User: What is the target?

Model: It is an SMI1/KNR4 family protein from Actinomycetes, possibly a single domain of it.

User: Here is the target sequence: MNKANYSERLAPAGLIFLGLMGRESPLVPPTLAALAPGYPPESGAWPRAVVGTDVPDFIAIANAGWFEISLRGGLVVDDREFLVAVEISEGDWWWAHVKLAECWDMMGAGSAAALGTGFGVPDFAMLSLAGDVIVCGTAGGDMIGAVVVNKFHDLTGLRELADWKAGWPGTPQQERHAARRWLESIDH

And the starting 64-residue minibinder: FMAIVRFIKSLLKFVDDPEYLEGIKDLINYLDENFHIESEEDKKEFQELIDDAKEQIKEAEKAQ

Predicted structure:
Amino acid sequence: MNKANYSERLAPAGLIFLGLMGRESPLVPPTLAALAPGYPPESGAWPRAVVGTDVPDFIAIANAGWFEISLRGGLVVDDREFLVAVEISEGDWWWAHVKLAECWDMMGAGSAAALGTGFGVPDFAMLSLAGDVIVCGTAGGDMIGAVVVNKFHDLTGLRELADWKAGWPGTPQQERHAARRWLESIDH
Amino acid sequence: FMAIVRFIKSLLKFVDDPEYLEGIKDLINYLDENFHIESEEDKKEFQELIDDAKEQIKEAEKAQ
Repeated sequence: MNKANYSERLAPAGLIFLGLMGRESPLVPPTLAALAPGYPPESGAWPRAVVGTDVPDFIAIANAGWFEISLRGGLVVDDREFLVAVEISEGDWWWAHVKLAECWDMMGAGSAAALGTGFGVPDFAMLSLAGDVIVCGTAGGDMIGAVVVNKFHDLTGLRELADWKAGWPGTPQQERHAARRWLESIDH
Repeated sequence: FMAIVRFIKSLLKFVDDPEYLEGIKDLINYLDENFHIESEEDKKEFQELIDDAKEQIKEAEKAQ
């Protein structure tokens, strides 16, 4: 299991690997970004695009849904570049800078590979280059899709979780520092 | 959903260490009260995971 070959790992999704973000970047850590959907906004629910796995062509429908919600939410913009969570080593996750190729497949080949994290279902976390829009893959029961989270620096629950992780000795050191740096960037 | 499962399981690796146990207990209770699961099927699985975590914490407290 060669976790350092990011281009090969991301190619099935149609994601061109451009490099790892610097660990000093004040970005929400990927492990926290993946949990952000669990903290709904006051308005009720995060935007989602889901489809039942019993629907004909559900992979294509789910892919179209991901693209539509990612474009509308601001993850995918004119340059087609964004960040995707990758595992650097066991338990250590960070952001890979990627470009969306003309031919791509997040929900099928991508989720069968790195975007499924070994489960073969959408289990990815993505972040806009500006660091302000999260898009997560979601799967449950007989459905797959994606969810968009924005304004997440206002989510008290997510900030409390980040603070807890930054202080917990069981959190890998790089992740503790990243959580601290992100929290400091929000507060100035 | 799988992210929260991975997170909780990673905490439970340390449940037998007295230095970490109270922190784990506090966080499990916090997640039980505050983490939202939209799918009814996933809510059931989440609750089972939380209940299992609380039971492991209870056993660890008795062992100390």

Where is the site?

Model: It spans helical target residues such as L35, L161 and W164, strand residues such as R48, and loop residues including Y39, D123 and W168. Every structure and every gain, loss or tie described here is computed rather than measured.

User: The first variant swaps binder R6→H and I24→Y. What happens?

Model: R6 forms a salt bridge with target D123, and I24 rests on target W168. Predicted binding is weaker, and no reliable pose emerges. Lost charge pairing or crowding by tyrosine could be responsible.

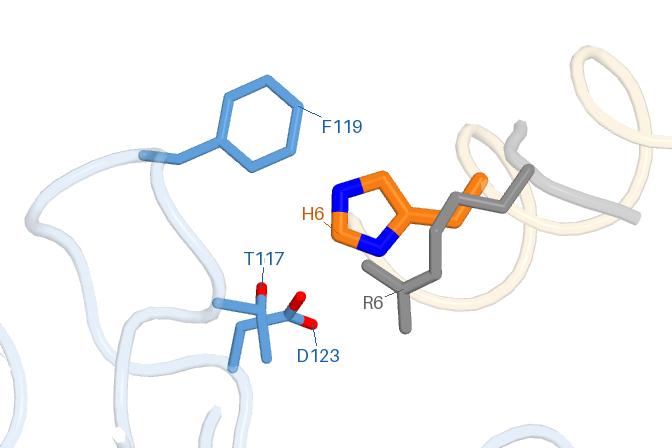
R6→H near target T117, F119 and D123, with the old side chain gray, the new one orange and target residues blue. Here and below, any dashes link polar atoms that lie close in one sampled model; the description keeps to bonds found in a majority of the models.

User: What about R6→L with F7→L?

Model: R6 pairs with target D123, while F7 lies against target L35, L161 and W164. The pair is predicted to weaken binding greatly. The binder's placement becomes uncertain, perhaps because both a charge and a large ring are gone.

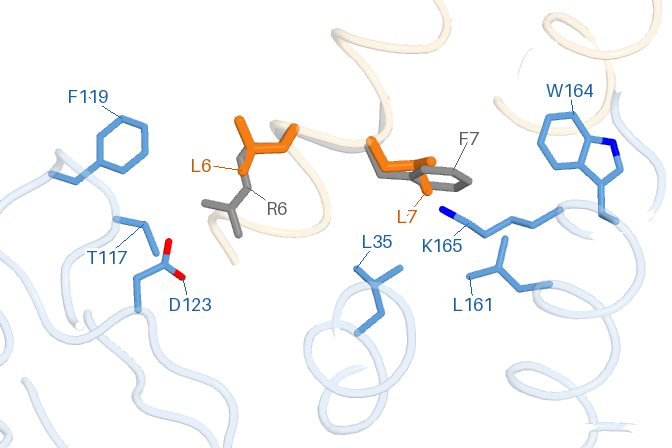
R6→L and F7→L among target L35, D123, L161 and W164.

User: And E38→D?

Model: Binder E38 makes a salt bridge with target R48. Predicted binding is essentially unchanged, so the incumbent, the best design so far, stays. The shorter acid keeps the bridge, which may explain the tie, though binder Y30 loses a hydrogen bond to target G157 and binder E41 nears the like-charged target D142.

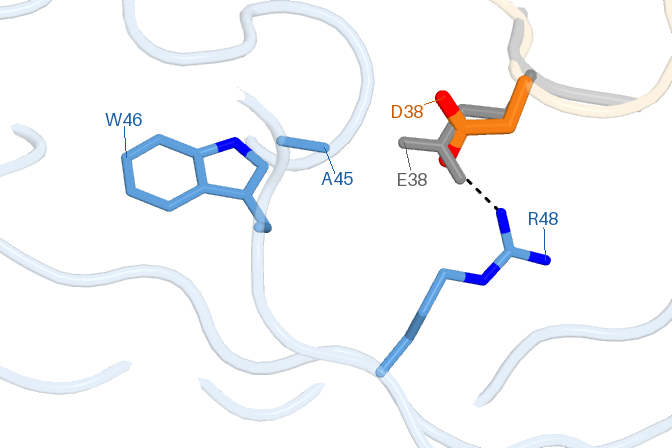
E38→D beside target R48.

User: How does F35→G fare?

Model: Binder F35, in a loop, nestles against target L35, G38 and Y39. The modelled interface deteriorates sharply, leaving no trustworthy pose. Glycine probably empties that patch and loosens the loop.

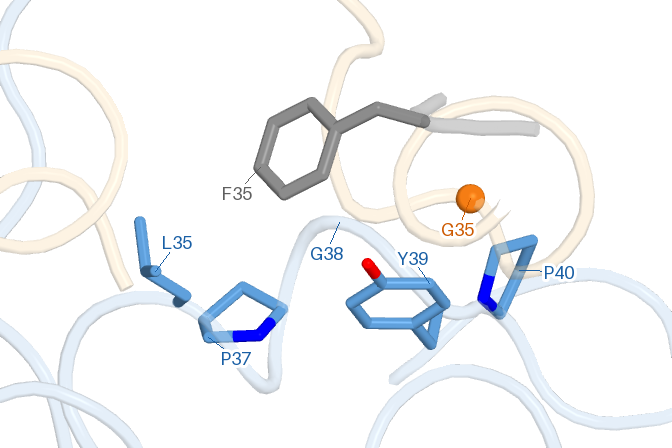
F35→G, laid onto the earlier design's pose, near target L35, G38 and Y39.

User: What does A3→V do?

Model: A3, in the binder's first helix, touches target A34. The variant is less likely to bind, by the model. Its position is unresolved, but a branched side chain may be too bulky here.

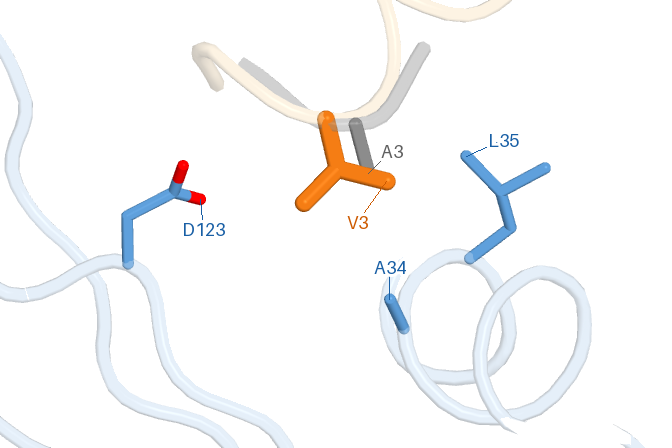
A3→V near target A34 and L35.

User: And M2→P with S39→F?

Model: M2 contacts target F119 and D123; binder S39 has no consistent partner. Predicted binding is stronger, and this becomes the incumbent. P2 keeps those contacts, and F39 reaches target G140 and M143. Binder R6 also engages target T117 and F119, and binder E41 meets target G141. The broader footprint may help, though neither swap is tested alone.

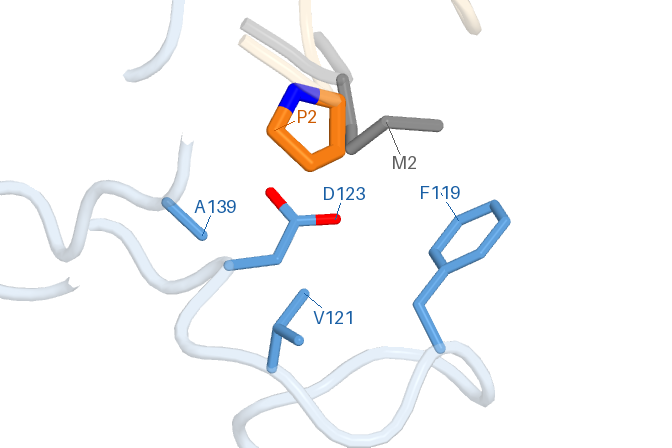
M2→P near target F119, D123 and A139.

User: What about I4→L with F14→Y?

Model: I4 leans on target L35, and F14 on target W168. This variant is expected to be a weaker binder. With no dependable pose, the contacts cannot explain why such mild swaps hurt.

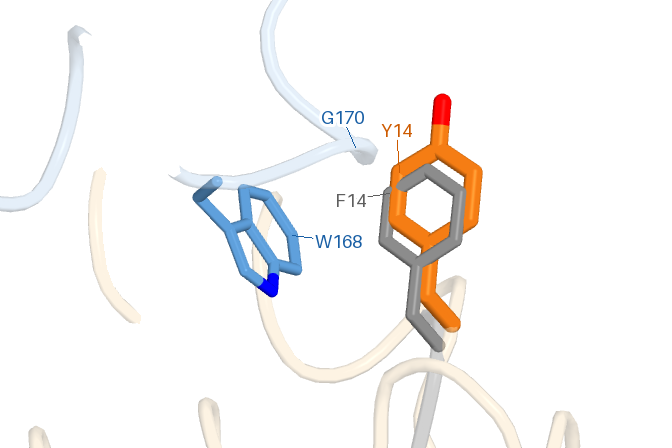
F14→Y beside target W168 and G170.

User: And I4→Y with F14→M?

Model: The same contacts with target L35 and W168 are at stake. Predicted binding is much weaker, again without a settled pose. Both variants replace isoleucine 4, so its shape may matter, but position 14 changes both times too.

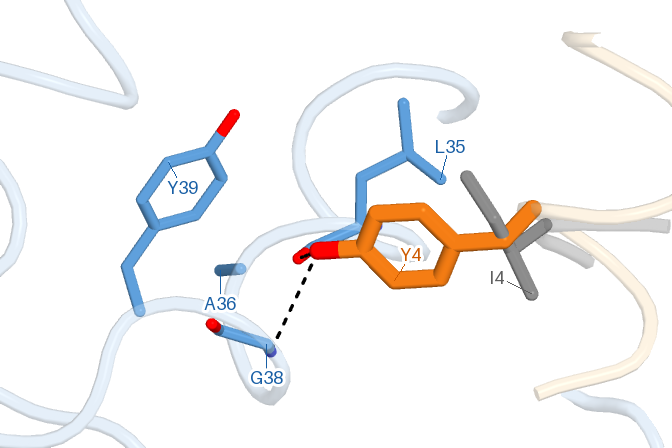
I4→Y near target L35, G38 and Y39.

User: How about L27→F?

Model: L27, in the binder's second helix, sits against target L161 and W164. The swap is predicted to weaken binding. The ring keeps both partners, but binder R6 loses target F119, and binder Y30 loses its bond to target G157. A rigid ring may nudge the binder out of position.

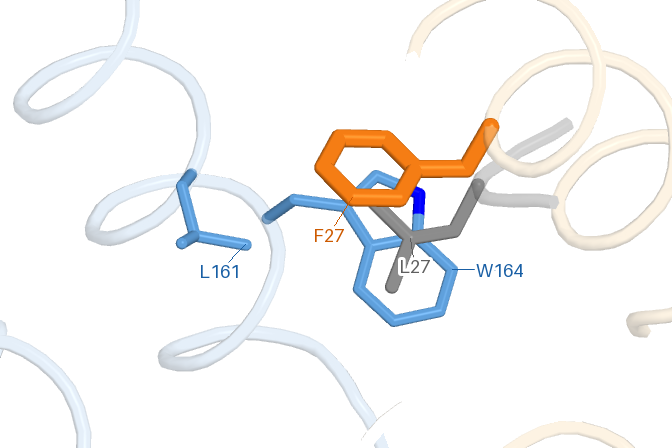
L27→F against target L161 and W164.

User: What comes of L11→D with F35→S?

Model: Binder L11 covers target W164 and W168, and binder F35 covers target L35, G38 and Y39. The modelled interface deteriorates, and no convincing pose remains. Small polar groups probably suit these greasy surfaces poorly.

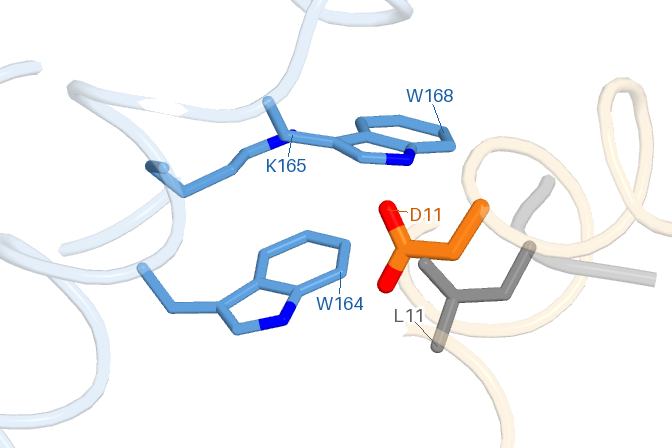
L11→D near target W164, K165 and W168.

User: And F1→H with Y30→F?

Model: F1 grazes target T138 and A139. Y30 touches target Y39 and hydrogen-bonds to target E160 and the G157 backbone. Predicted binding holds about level, and the incumbent stays. H1 brushes only A139, F30 lies against G157 and E160, and binder R6 loses target F119. The hydroxyl's bonds therefore seem dispensable.

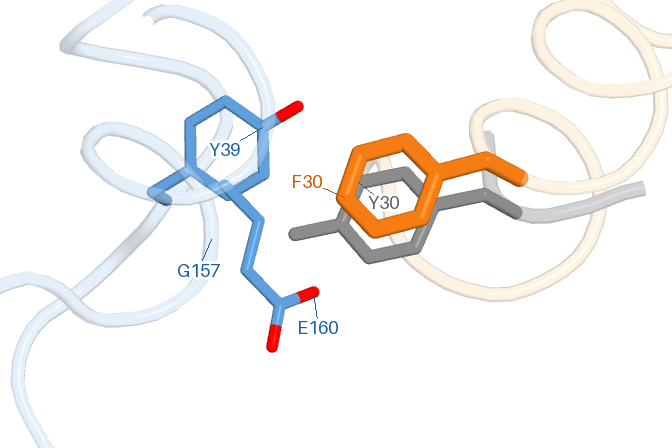
Y30→F near target Y39, G157 and E160.

User: What does H36→V do?

Model: Binder H36 contacts target G38 and P40, with a backbone-to-backbone hydrogen bond to G38. The variant is more likely to bind, by the model, and becomes the incumbent. Valine keeps that bond and the P40 contact, while binder R6 loses its bond to target T117. The contacts offer no clear explanation, though valine may favor an extended backbone.

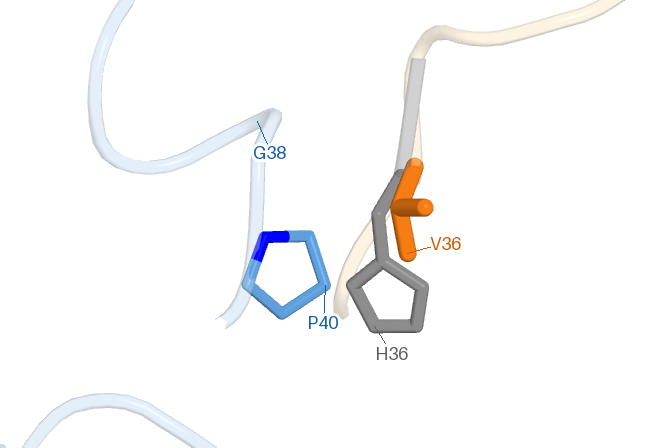
H36→V beside target G38 and P40.

User: And L27→M with F35→Y?

Model: L27 meets target L161 and W164; binder F35 meets target L35, G38 and Y39. The modelled interface improves, so both swaps carry forward. Those contacts persist, Y35 adds a hydrogen bond to the backbone of target L35, and binder F7 gains contact with target W164. The extra bond or methionine's flexibility could account for it.

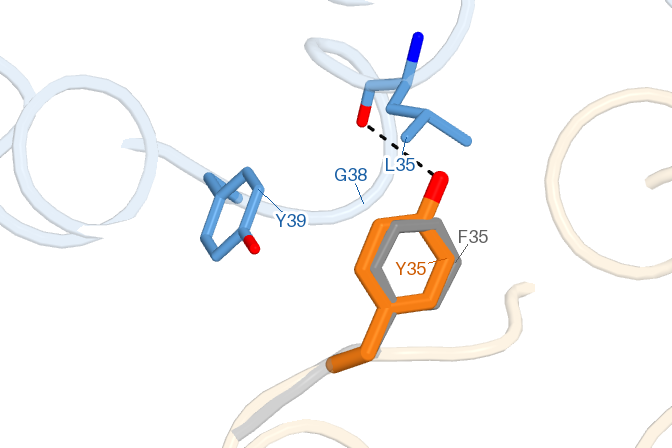
F35→Y against target L35, G38 and Y39.

User: What about F7→I?

Model: F7 now spans target L35, L161, W164 and K165. This is expected to be a far weaker binder. Isoleucine reaches only L35, and binder F14 and Y20 lose a contact and a backbone bond, respectively, with target W168. The large ring apparently anchors the helix, consistent with the earlier F7→L variant.

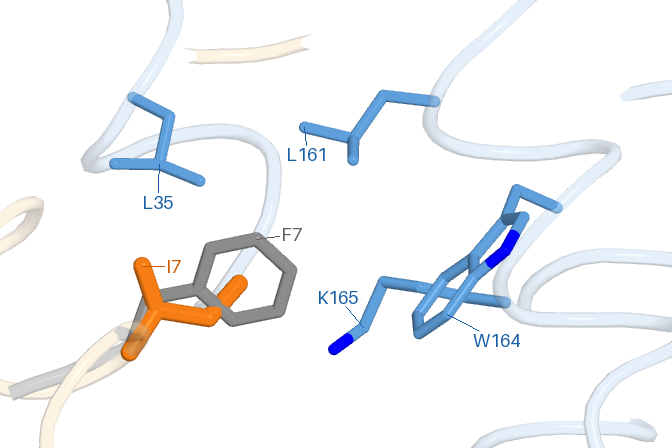
F7→I among target L35, L161, W164 and K165.

User: And Y20→L with F39→I?

Model: Y20 lies along target W168, P169 and G170, with a backbone hydrogen bond to W168; binder F39 touches target G140 and M143. Together they are predicted to strengthen binding, giving a new incumbent. L20 preserves those interactions, I39 only skims G140, and binder Y30 gains a hydrogen bond to target Y39. Neither position seems to need a ring, though the source of the gain is unclear.

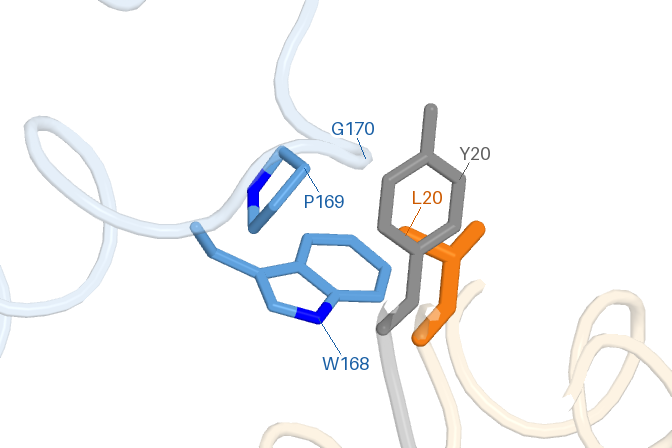
Y20→L beside target W168, P169 and G170.

User: Which design is best overall?

Model: That last one, carrying M2→P, Y20→L, L27→M, F35→Y, H36→V and S39→I. Its predicted binding is far stronger than the starting design's, and its modelled interface is confident.

Its sequence is: FPAIVRFIKSLLKFVDDPELLEGIKDMINYLDENYVIEIEEDKKEFQELIDDAKEQIKEAEKAQ

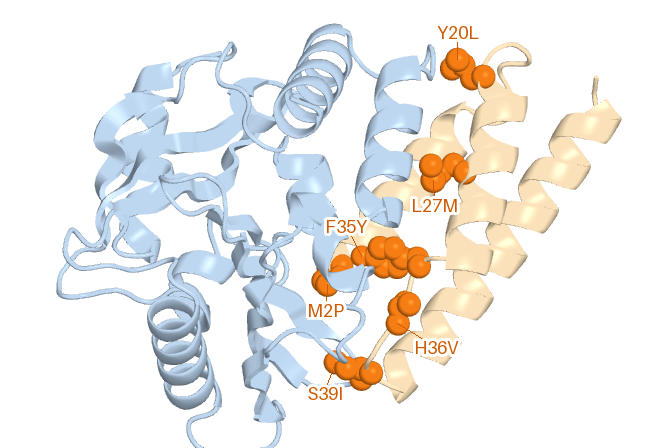
The final complex, with the target pale blue, the binder pale orange and side chains that differ from the start as orange spheres.

User: What does this target want from a binder?

Model: The predictions favor nonpolar cover over target L35, L161, W164 and W168, supplied by binder F7, I4, L11, I24 and a nonaromatic residue such as methionine at 27. They also favor an aromatic ring at binder position 35 and valine at 36, whose backbone pairs with target G38. Alanine suits binder position 3, leucine fits at 20, and arginine at 6 complements target D123, although its role is never isolated.

By the same predictions, avoid shrinking binder F7, stripping the ring from position 35, enlarging A3 or putting phenylalanine at 27. Charge at binder position 11 and swaps at 4 and 14 also look unfavorable, on evidence from paired swaps only.